# Nanobody variants against a Paraburkholderia death domain-containing protein

The target was a death domain-containing protein from Paraburkholderia: MVPHLSGRENEIEHINVMCLQLFDRWCEARSVVPLRHLLRGWPLMNSDPESLRRLGTALRDLRREHLHDSNDASFQKVCELSDCVEELLAPASLPAWATSGR

The starting nanobody, numbered sequentially rather than by an antibody scheme: QVQLQESGGGLVQAGGSLRLSCAASGYTFPVDHFAWYRQAPGKEREFVAAINVDGQTAYADSVKGRFTISRDNAKNTVYLQMNSLKPEDTAVYYCAAFLDEDDIALLYWGQGTQVTVSS

Predicted structure:
Amino acid sequence: MVPHLSGRENEIEHINVMCLQLFDRWCEARSVVPLRHLLRGWPLMNSDPESLRRLGTALRDLRREHLHDSNDASFQKVCELSDCVEELLAPASLPAWATSGR
Amino acid sequence: QVQLQESGGGLVQAGGSLRLSCAASGYTFPVDHFAWYRQAPGKEREFVAAINVDGQTAYADSVKGRFTISRDNAKNTVYLQMNSLKPEDTAVYYCAAFLDEDDIALLYWGQGTQVTVSS
Repeated sequence: MVPHLSGRENEIEHINVMCLQLFDRWCEARSVVPLRHLLRGWPLMNSDPESLRRLGTALRDLRREHLHDSNDASFQKVCELSDCVEELLAPASLPAWATSGR
Repeated sequence: QVQLQESGGGLVQAGGSLRLSCAASGYTFPVDHFAWYRQAPGKEREFVAAINVDGQTAYADSVKGRFTISRDNAKNTVYLQMNSLKPEDTAVYYCAAFLDEDDIALLYWGQGTQVTVSS
């Protein structure tokens, strides 16, 4: 078993906690439009790449809608979530020379 | 018009089990997402569990491993199997349904069903 699996598992749990916080906030506020976007990619059952891509797309759509101004806590959390998902989807195993092209 | 009917609540001793049901009527397509919430007297409404049309689930930490959400798409019904119940699970349990109809998101809430867990 690879020792770094716990790091990936912790990041998935962090993403789920943040998604749940947004879900609760928007349900309490009855904010159905942002909920619609979130629910296209959440819940996640595991770290399946297709599920993560769906969530990533949902979060980019939320950022594009500009749910609130840049000072809103929900928008900031959406941005943090989006960055976390994109990091998990990045081809982190590729050497730097492989990504620079020639 | 969509209506949500909860059932299955009641009084149970600690360590016991209950199964809640919530049927969505007046809608012919599968509900996109179901969720269960609960509210104890004097407390804010609390997320319990959610399930999407593909069967993917999320749970609050306080119920993980004890509660199981499931659904029957043919009946447009969501279930909550509650095992190893504790007095702190005492609350009114609400079903919620999220629908996507012609690109208009709709949120419906049930009337609630009381669950009381005695010590």

All structures, and all verdicts on whether binding rose, fell or held, were computed rather than measured.

## 1. L107I

When L107I was introduced into CDR3, the predicted complex was weaker, so the starting design remained the incumbent. Leu107 had only grazed the target's Val32. With isoleucine, which branches closer to the backbone, no reliable pose emerged, and that faint original contact does not explain why.

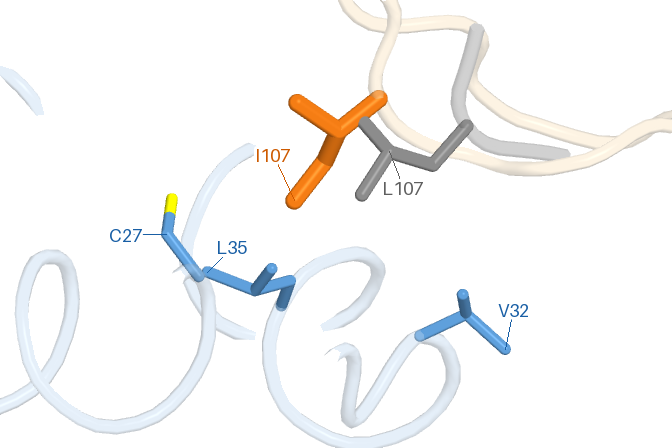
L107I, with the old side chain in gray, the new one in orange and the target's Cys27, Val32 and Leu35 in blue. Throughout, dashed lines are the polar contacts of just the one model drawn; the discussion ignores those that don't recur across predictions.

## 2. D103I

In predicted binding, D103I made the nanobody superior to the incumbent, and it was carried forward. Both side chains at this CDR3 position only brushed the target's Arg36, although the binder's Ala50 gained packing against the target's Trp42. Trading a charge for a branched hydrocarbon may have helped indirectly, by changing how the loop sat.

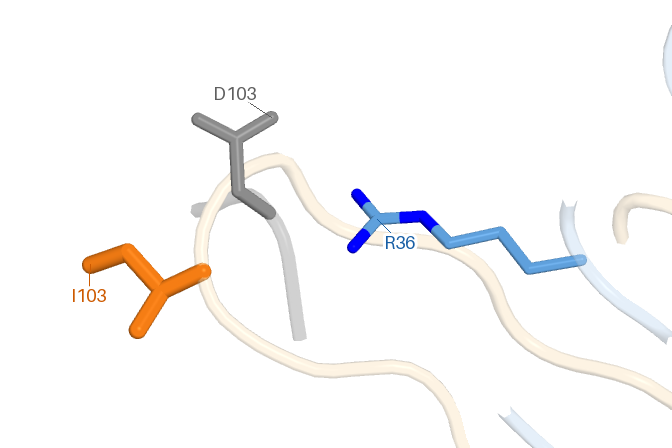
D103I beside the target's Arg36.

## 3. L107Y

For the L107Y variant, binding was expected to be far weaker than the incumbent's. In the incumbent, Leu107 now rested against the target's Cys27 and Arg30, whereas the tyrosine variant could not be placed with confidence. Together with the isoleucine result, this suggested a need for leucine's particular shape.

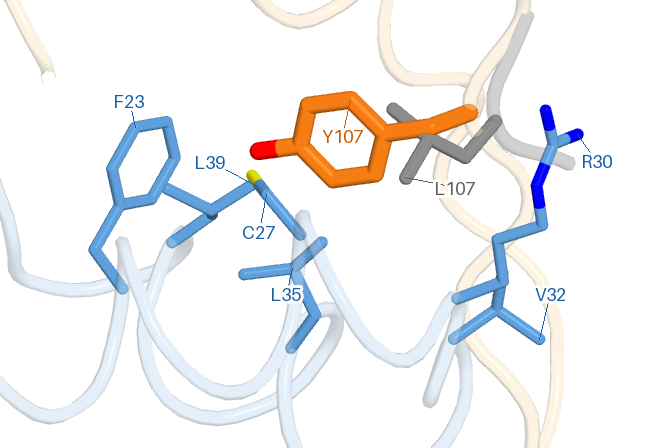
L107Y laid onto the earlier design's pose, with target residues including Cys27, Arg30 and Val32.

## 4. D102W

D102W versus the incumbent: far weaker predicted binding. Asp102 in CDR3 had made a backbone hydrogen bond to the target's Arg36, and tryptophan left no dependable pose. A backbone bond needs no particular side chain, so the bulky indole may instead have disturbed the loop's conformation.

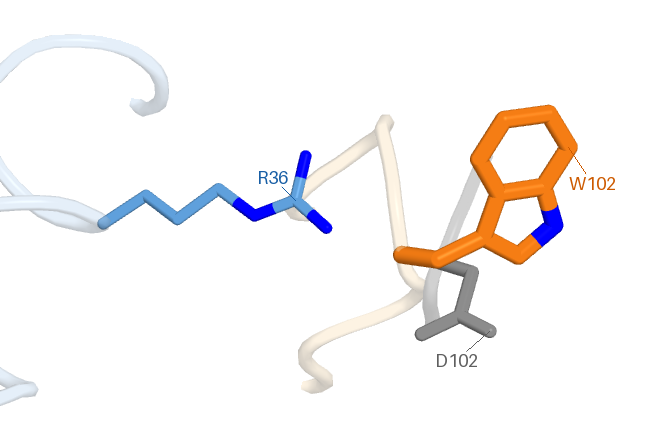
D102W overlaid on the earlier design's pose, with the target's Arg36.

## 5. Q56A

In the Q56A variant, the modelled grip on the target was far stronger, making this the new incumbent. Gln56 in CDR2 had lain against Pro43 and Met45 in a target loop. Alanine kept both contacts, though the binder's Ala50 lost the target's Trp42. A methyl group plausibly suited this nonpolar patch because it avoided confining a flexible, polar side chain.

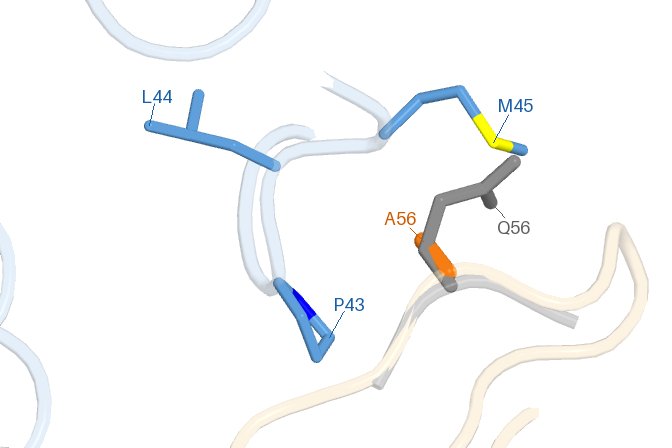
Q56A with the target's Pro43, Leu44 and Met45.

## 6. A105L

With A105L introduced into CDR3, the computed complex was tighter, and the substitution was kept. Ala105 had leaned on the target's Arg36 alone, while leucine also reached Val32 and Leu35, probably filling out a hydrophobic patch on that helix.

Nearby, the binder's Phe98 shifted from the target's Leu35 and Arg36 to Phe23 and Cys27. The binder's Asp100 stopped packing against Arg36, and its Ala50 regained the target's Trp42.

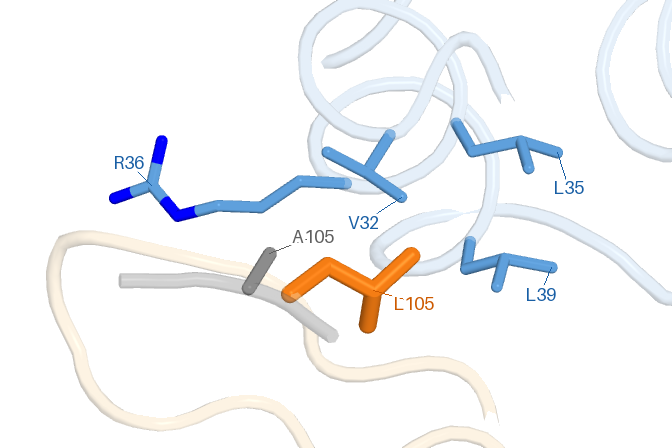
A105L among the target's Val32, Leu35, Arg36 and Leu39.

## 7. H33F

In modelled binding, H33F left the nanobody on par with the incumbent and was not adopted. His33 in CDR1 had touched the target's Leu39 and hydrogen-bonded to the backbone of Leu39 and Trp42. Phenylalanine gave up those bonds but nestled against Phe23, Leu39, Trp42 and Pro43.

That broader contact may also have offset losses elsewhere: the binder's Tyr37 and Ala50 no longer packed against the target's Asp24 and Trp42, and its Asp100 lost a salt bridge to the target's Arg36.

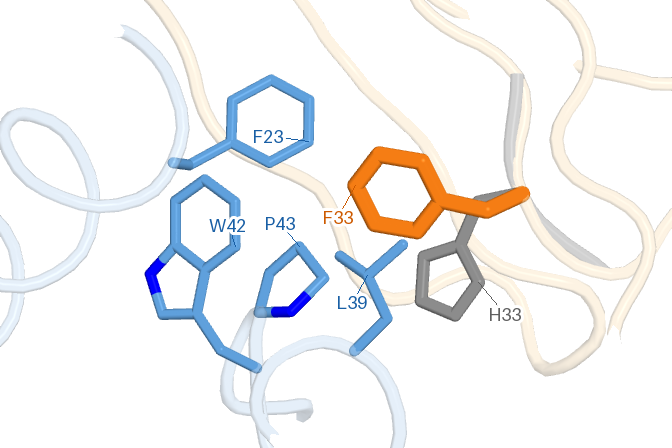
H33F with the target's Phe23, Leu39, Trp42 and Pro43.

## 8. A56L

For A56L, the expectation was weaker binding than the incumbent's. Alanine had contacted both Pro43 and Met45 of the target. Leucine held only Met45, while the binder's Asn52 picked up Pro43. The larger side chain apparently fitted this loop less well, despite being nonpolar.

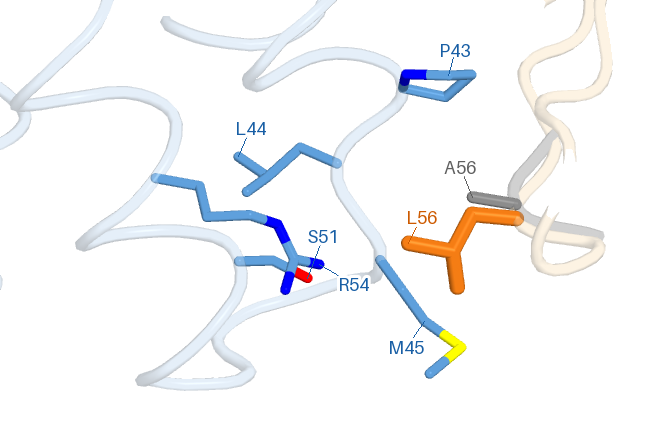
A56L with target residues including Pro43, Leu44 and Met45.

## 9. H33Y

H33Y against the incumbent: much weaker, by prediction. Tyrosine kept histidine's packing and backbone hydrogen bond with the target's Leu39 but lost the bond to Trp42. The binder's Ala50 also lost Trp42, while its Asp100 gained packing against the target's Arg36. Since phenylalanine was tolerated without either hydrogen bond, the likely problem was accommodating the extra hydroxyl.

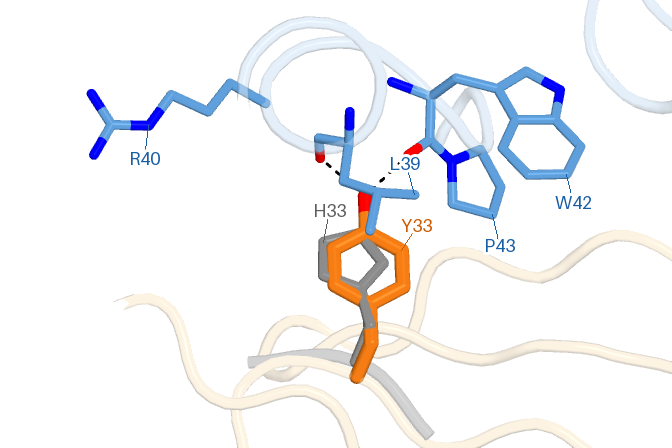
H33Y with the target's Leu39, Arg40, Trp42 and Pro43.

## 10. T57S

In the T57S variant, the computed interaction was about as strong as in the incumbent, so threonine stayed. Either residue at this CDR2 position only skimmed the target's Pro43 and Leu44, suggesting that threonine's methyl group mattered little. The binder's Asp100 added packing against the target's Arg36 without evident benefit.

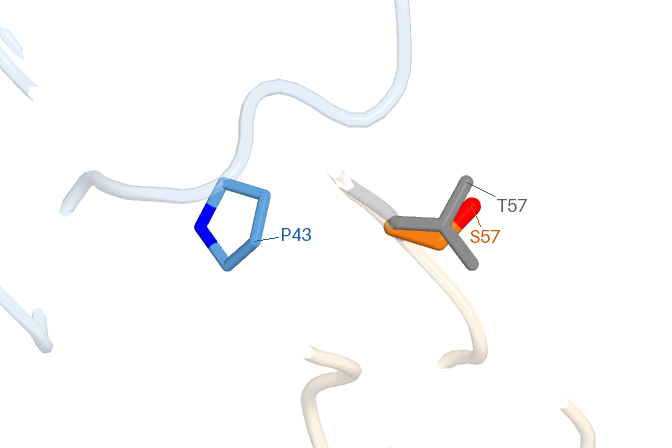
T57S near the target's Pro43.

## 11. G55R

When G55R was introduced into CDR2, the predicted complex was essentially no tighter or weaker, and glycine was retained. Gly55 had made glancing contact with the target's Met45. Arginine found no lasting partner, so its long, charged side chain probably faced solvent.

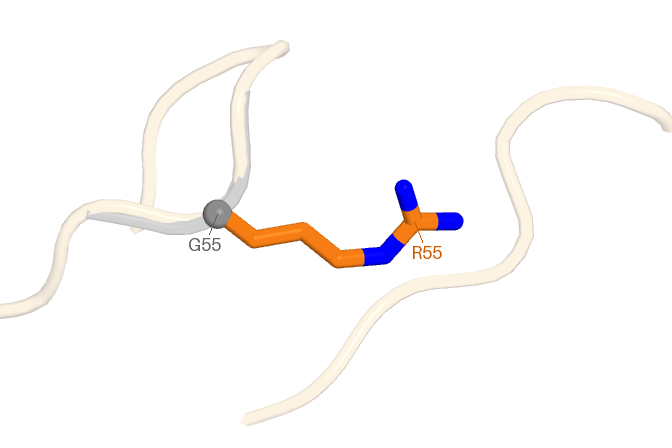
G55R, with no target residue close enough to be drawn.

## 12. I103L

As for predicted binding, I103L put the nanobody level with the incumbent, which stayed in place. Where isoleucine had hardly met the target's Arg36, leucine packed against it and made a backbone hydrogen bond. The binder's Asp100 also gained packing there but lost its salt bridge to the target's Arg40, and the binder's Asp102 lost its backbone bond to Arg36. Gains and losses seemingly cancelled.

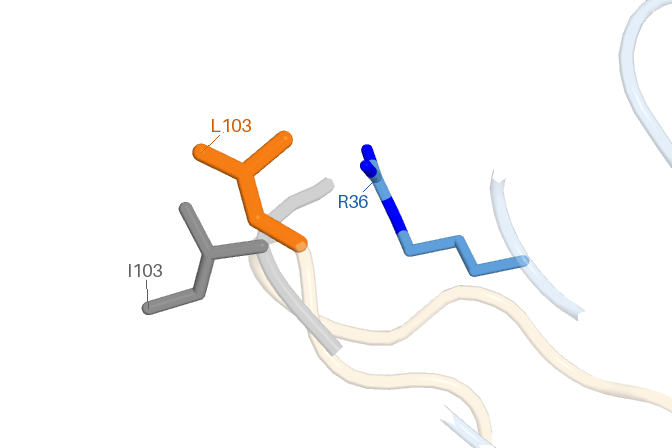
I103L beside the target's Arg36.

## 13. D54Y

The D54Y variant was expected to bind more weakly than the incumbent. Asp54 in CDR2 had only grazed the target's Met45, and tyrosine added just a light touch on the target's Arg54. Elsewhere, the binder's Asn52 gained the target's Pro43, its Tyr37 lost packing against the target's Asp24, and its Asp61 no longer sat near the target's like-charged Glu13. These mixed changes offer no clear explanation.

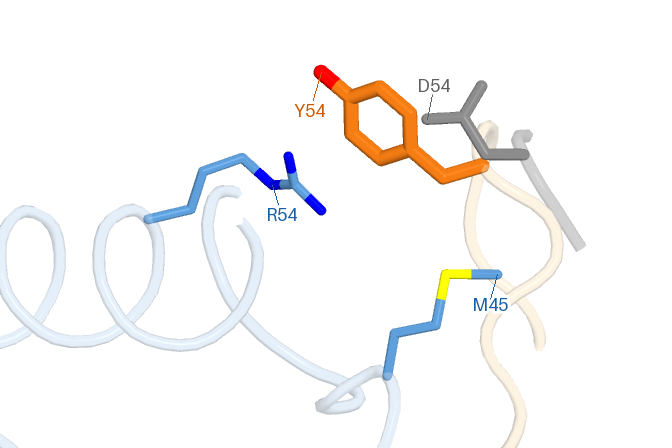
D54Y with the target's Met45 and Arg54.

## 14. D100E

D100E versus the incumbent: equivalent in the predictions, and not carried forward. Asp100 in CDR3 had formed salt bridges with the target's Arg36 and Arg40, whereas the longer glutamate bridged and packed against Arg36 only. A backbone hydrogen bond to Arg36 passed from the binder's Asp102 to Ile103, and its Lys64 lost a salt bridge to the target's Glu13. An acid paired with one arginine appeared sufficient here.

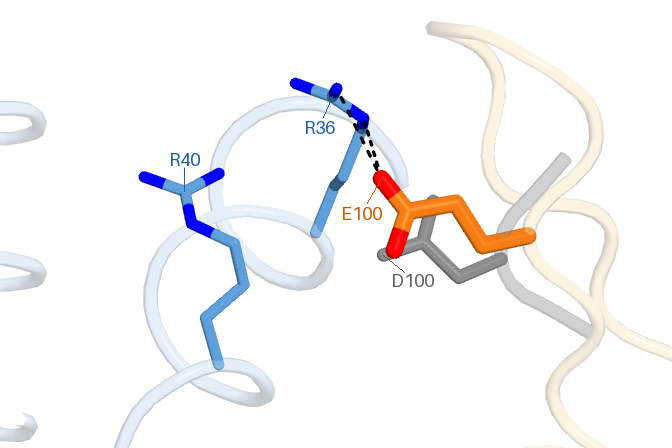
D100E with the target's Arg36 and Arg40.

## 15. L106Y

In the L106Y variant, modelled binding was as strong as in the incumbent, so leucine remained. Neither residue engaged the target steadily, which probably explains why this CDR3 position accepted a ring. The binder's Asp100 exchanged its salt bridge with the target's Arg40 for packing against Arg36.

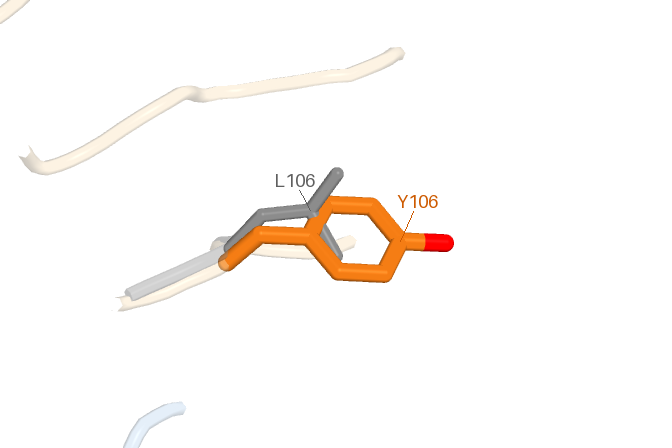
L106Y, with no target residue near enough to show.

## 16. A56W

Introducing A56W made the predicted complex weaker than the incumbent's. Tryptophan kept the target's Met45 and reached out to its Ser51 and Arg54, but gave up alanine's contact with Pro43. Touching more residues seemed a poor trade for a close fit against the loop.

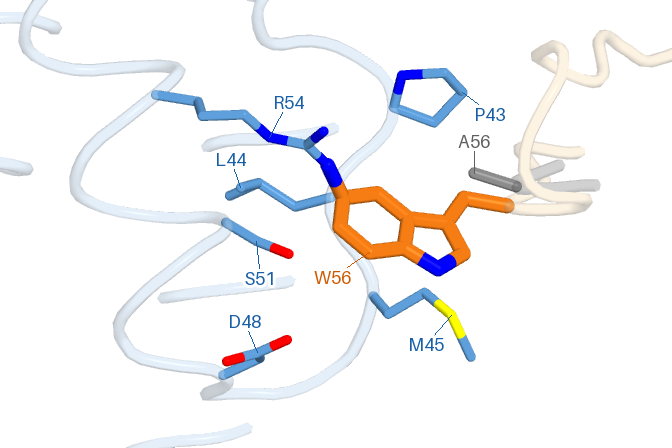
A56W with target residues including Pro43, Met45, Ser51 and Arg54.

## 17. Y59F

In computed binding, Y59F left the nanobody on par with the incumbent and was not kept. Both rings at this CDR2 position made only marginal contact with the target's Leu20, so the tyrosine hydroxyl appeared to contribute little.

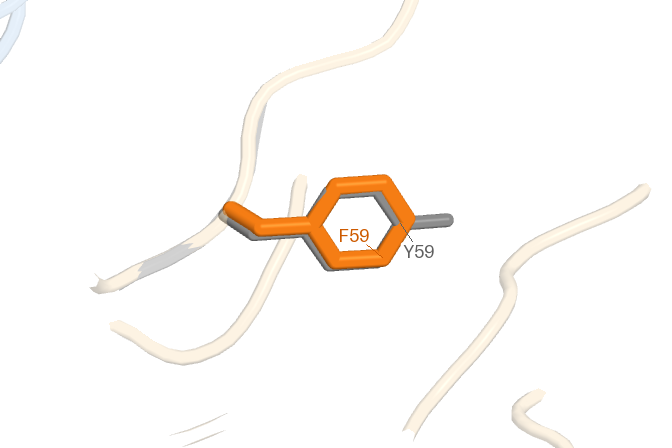
Y59F, with no target residue within drawing distance.

## 18. A56V

For the A56V variant, expected binding was weaker than the incumbent's. Valine preserved alanine's contacts with the target's Pro43 and Met45. The binder's Asn52 gained Pro43, and its Asp61 was no longer close to the target's Glu13. The contacts alone do not explain the decline, but glutamine, leucine and tryptophan also trailed alanine, which points to size.

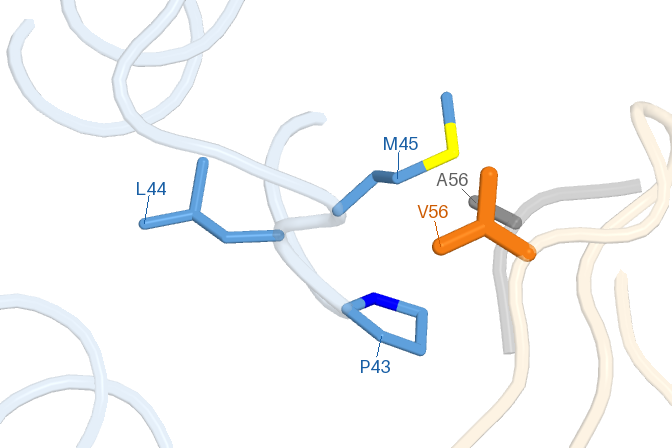
A56V with the target's Pro43, Leu44 and Met45.

## 19. I104V

I104V compared with the incumbent: equivalent predicted binding, so isoleucine stayed. Both residues at this CDR3 position scarcely reached the target's Arg36, and trimming one carbon presumably removed little that mattered.

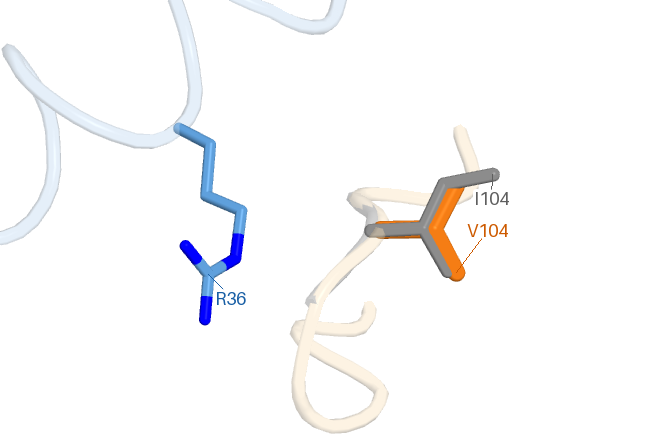
I104V near the target's Arg36.

## What this target wants from a binder

The best design combined Q56A, D103I and A105L, and was predicted to bind far better than the start, in a confidently modelled pose: QVQLQESGGGLVQAGGSLRLSCAASGYTFPVDHFAWYRQAPGKEREFVAAINVDGATAYADSVKGRFTISRDNAKNTVYLQMNSLKPEDTAVYYCAAFLDEDIILLLYWGQGTQVTVSS

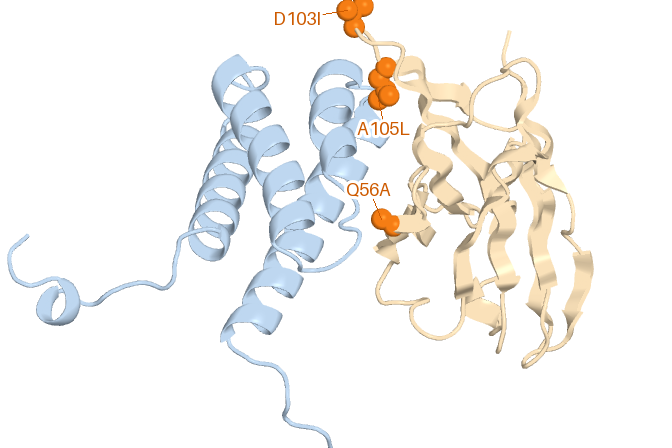
The whole final complex, with the target in pale blue, the binder in pale orange and the side chains that differ from the start as orange spheres.

The predictions favor a hydrophobic core against the target's helices. The binder's Leu105 covered the target's Val32, Leu35 and Arg36, where leucine outdid alanine. Its Phe98 met the target's Phe23, Cys27 and Leu39, and its framework Phe47 and Tyr37 also pressed on Phe23, although these three aromatics were never varied.

Against the target's loop from Trp42 to Met45, the predictions favor small side chains. The binder's Ala50, Ala56 and Ala58 lined this stretch, and alanine beat every larger residue tried at position 56.

Polar contacts completed the interface. The binder's His33 bonded to the target's backbone, though phenylalanine served about as well. Either acid at binder position 100 could pair with the target's Arg36, while the binder's Tyr37 and Lys64 engaged the target's Asp24 and Glu13, respectively. At binder position 103, the predictions favor isoleucine or leucine over aspartate despite the nearby arginine.

Binder positions 55, 57, 59, 104 and 106 each tolerated the one substitution tried. The predictions argue against tyrosine at 33 or 54, extra bulk at 56, tryptophan at 102, and replacing Leu107 with isoleucine or tyrosine.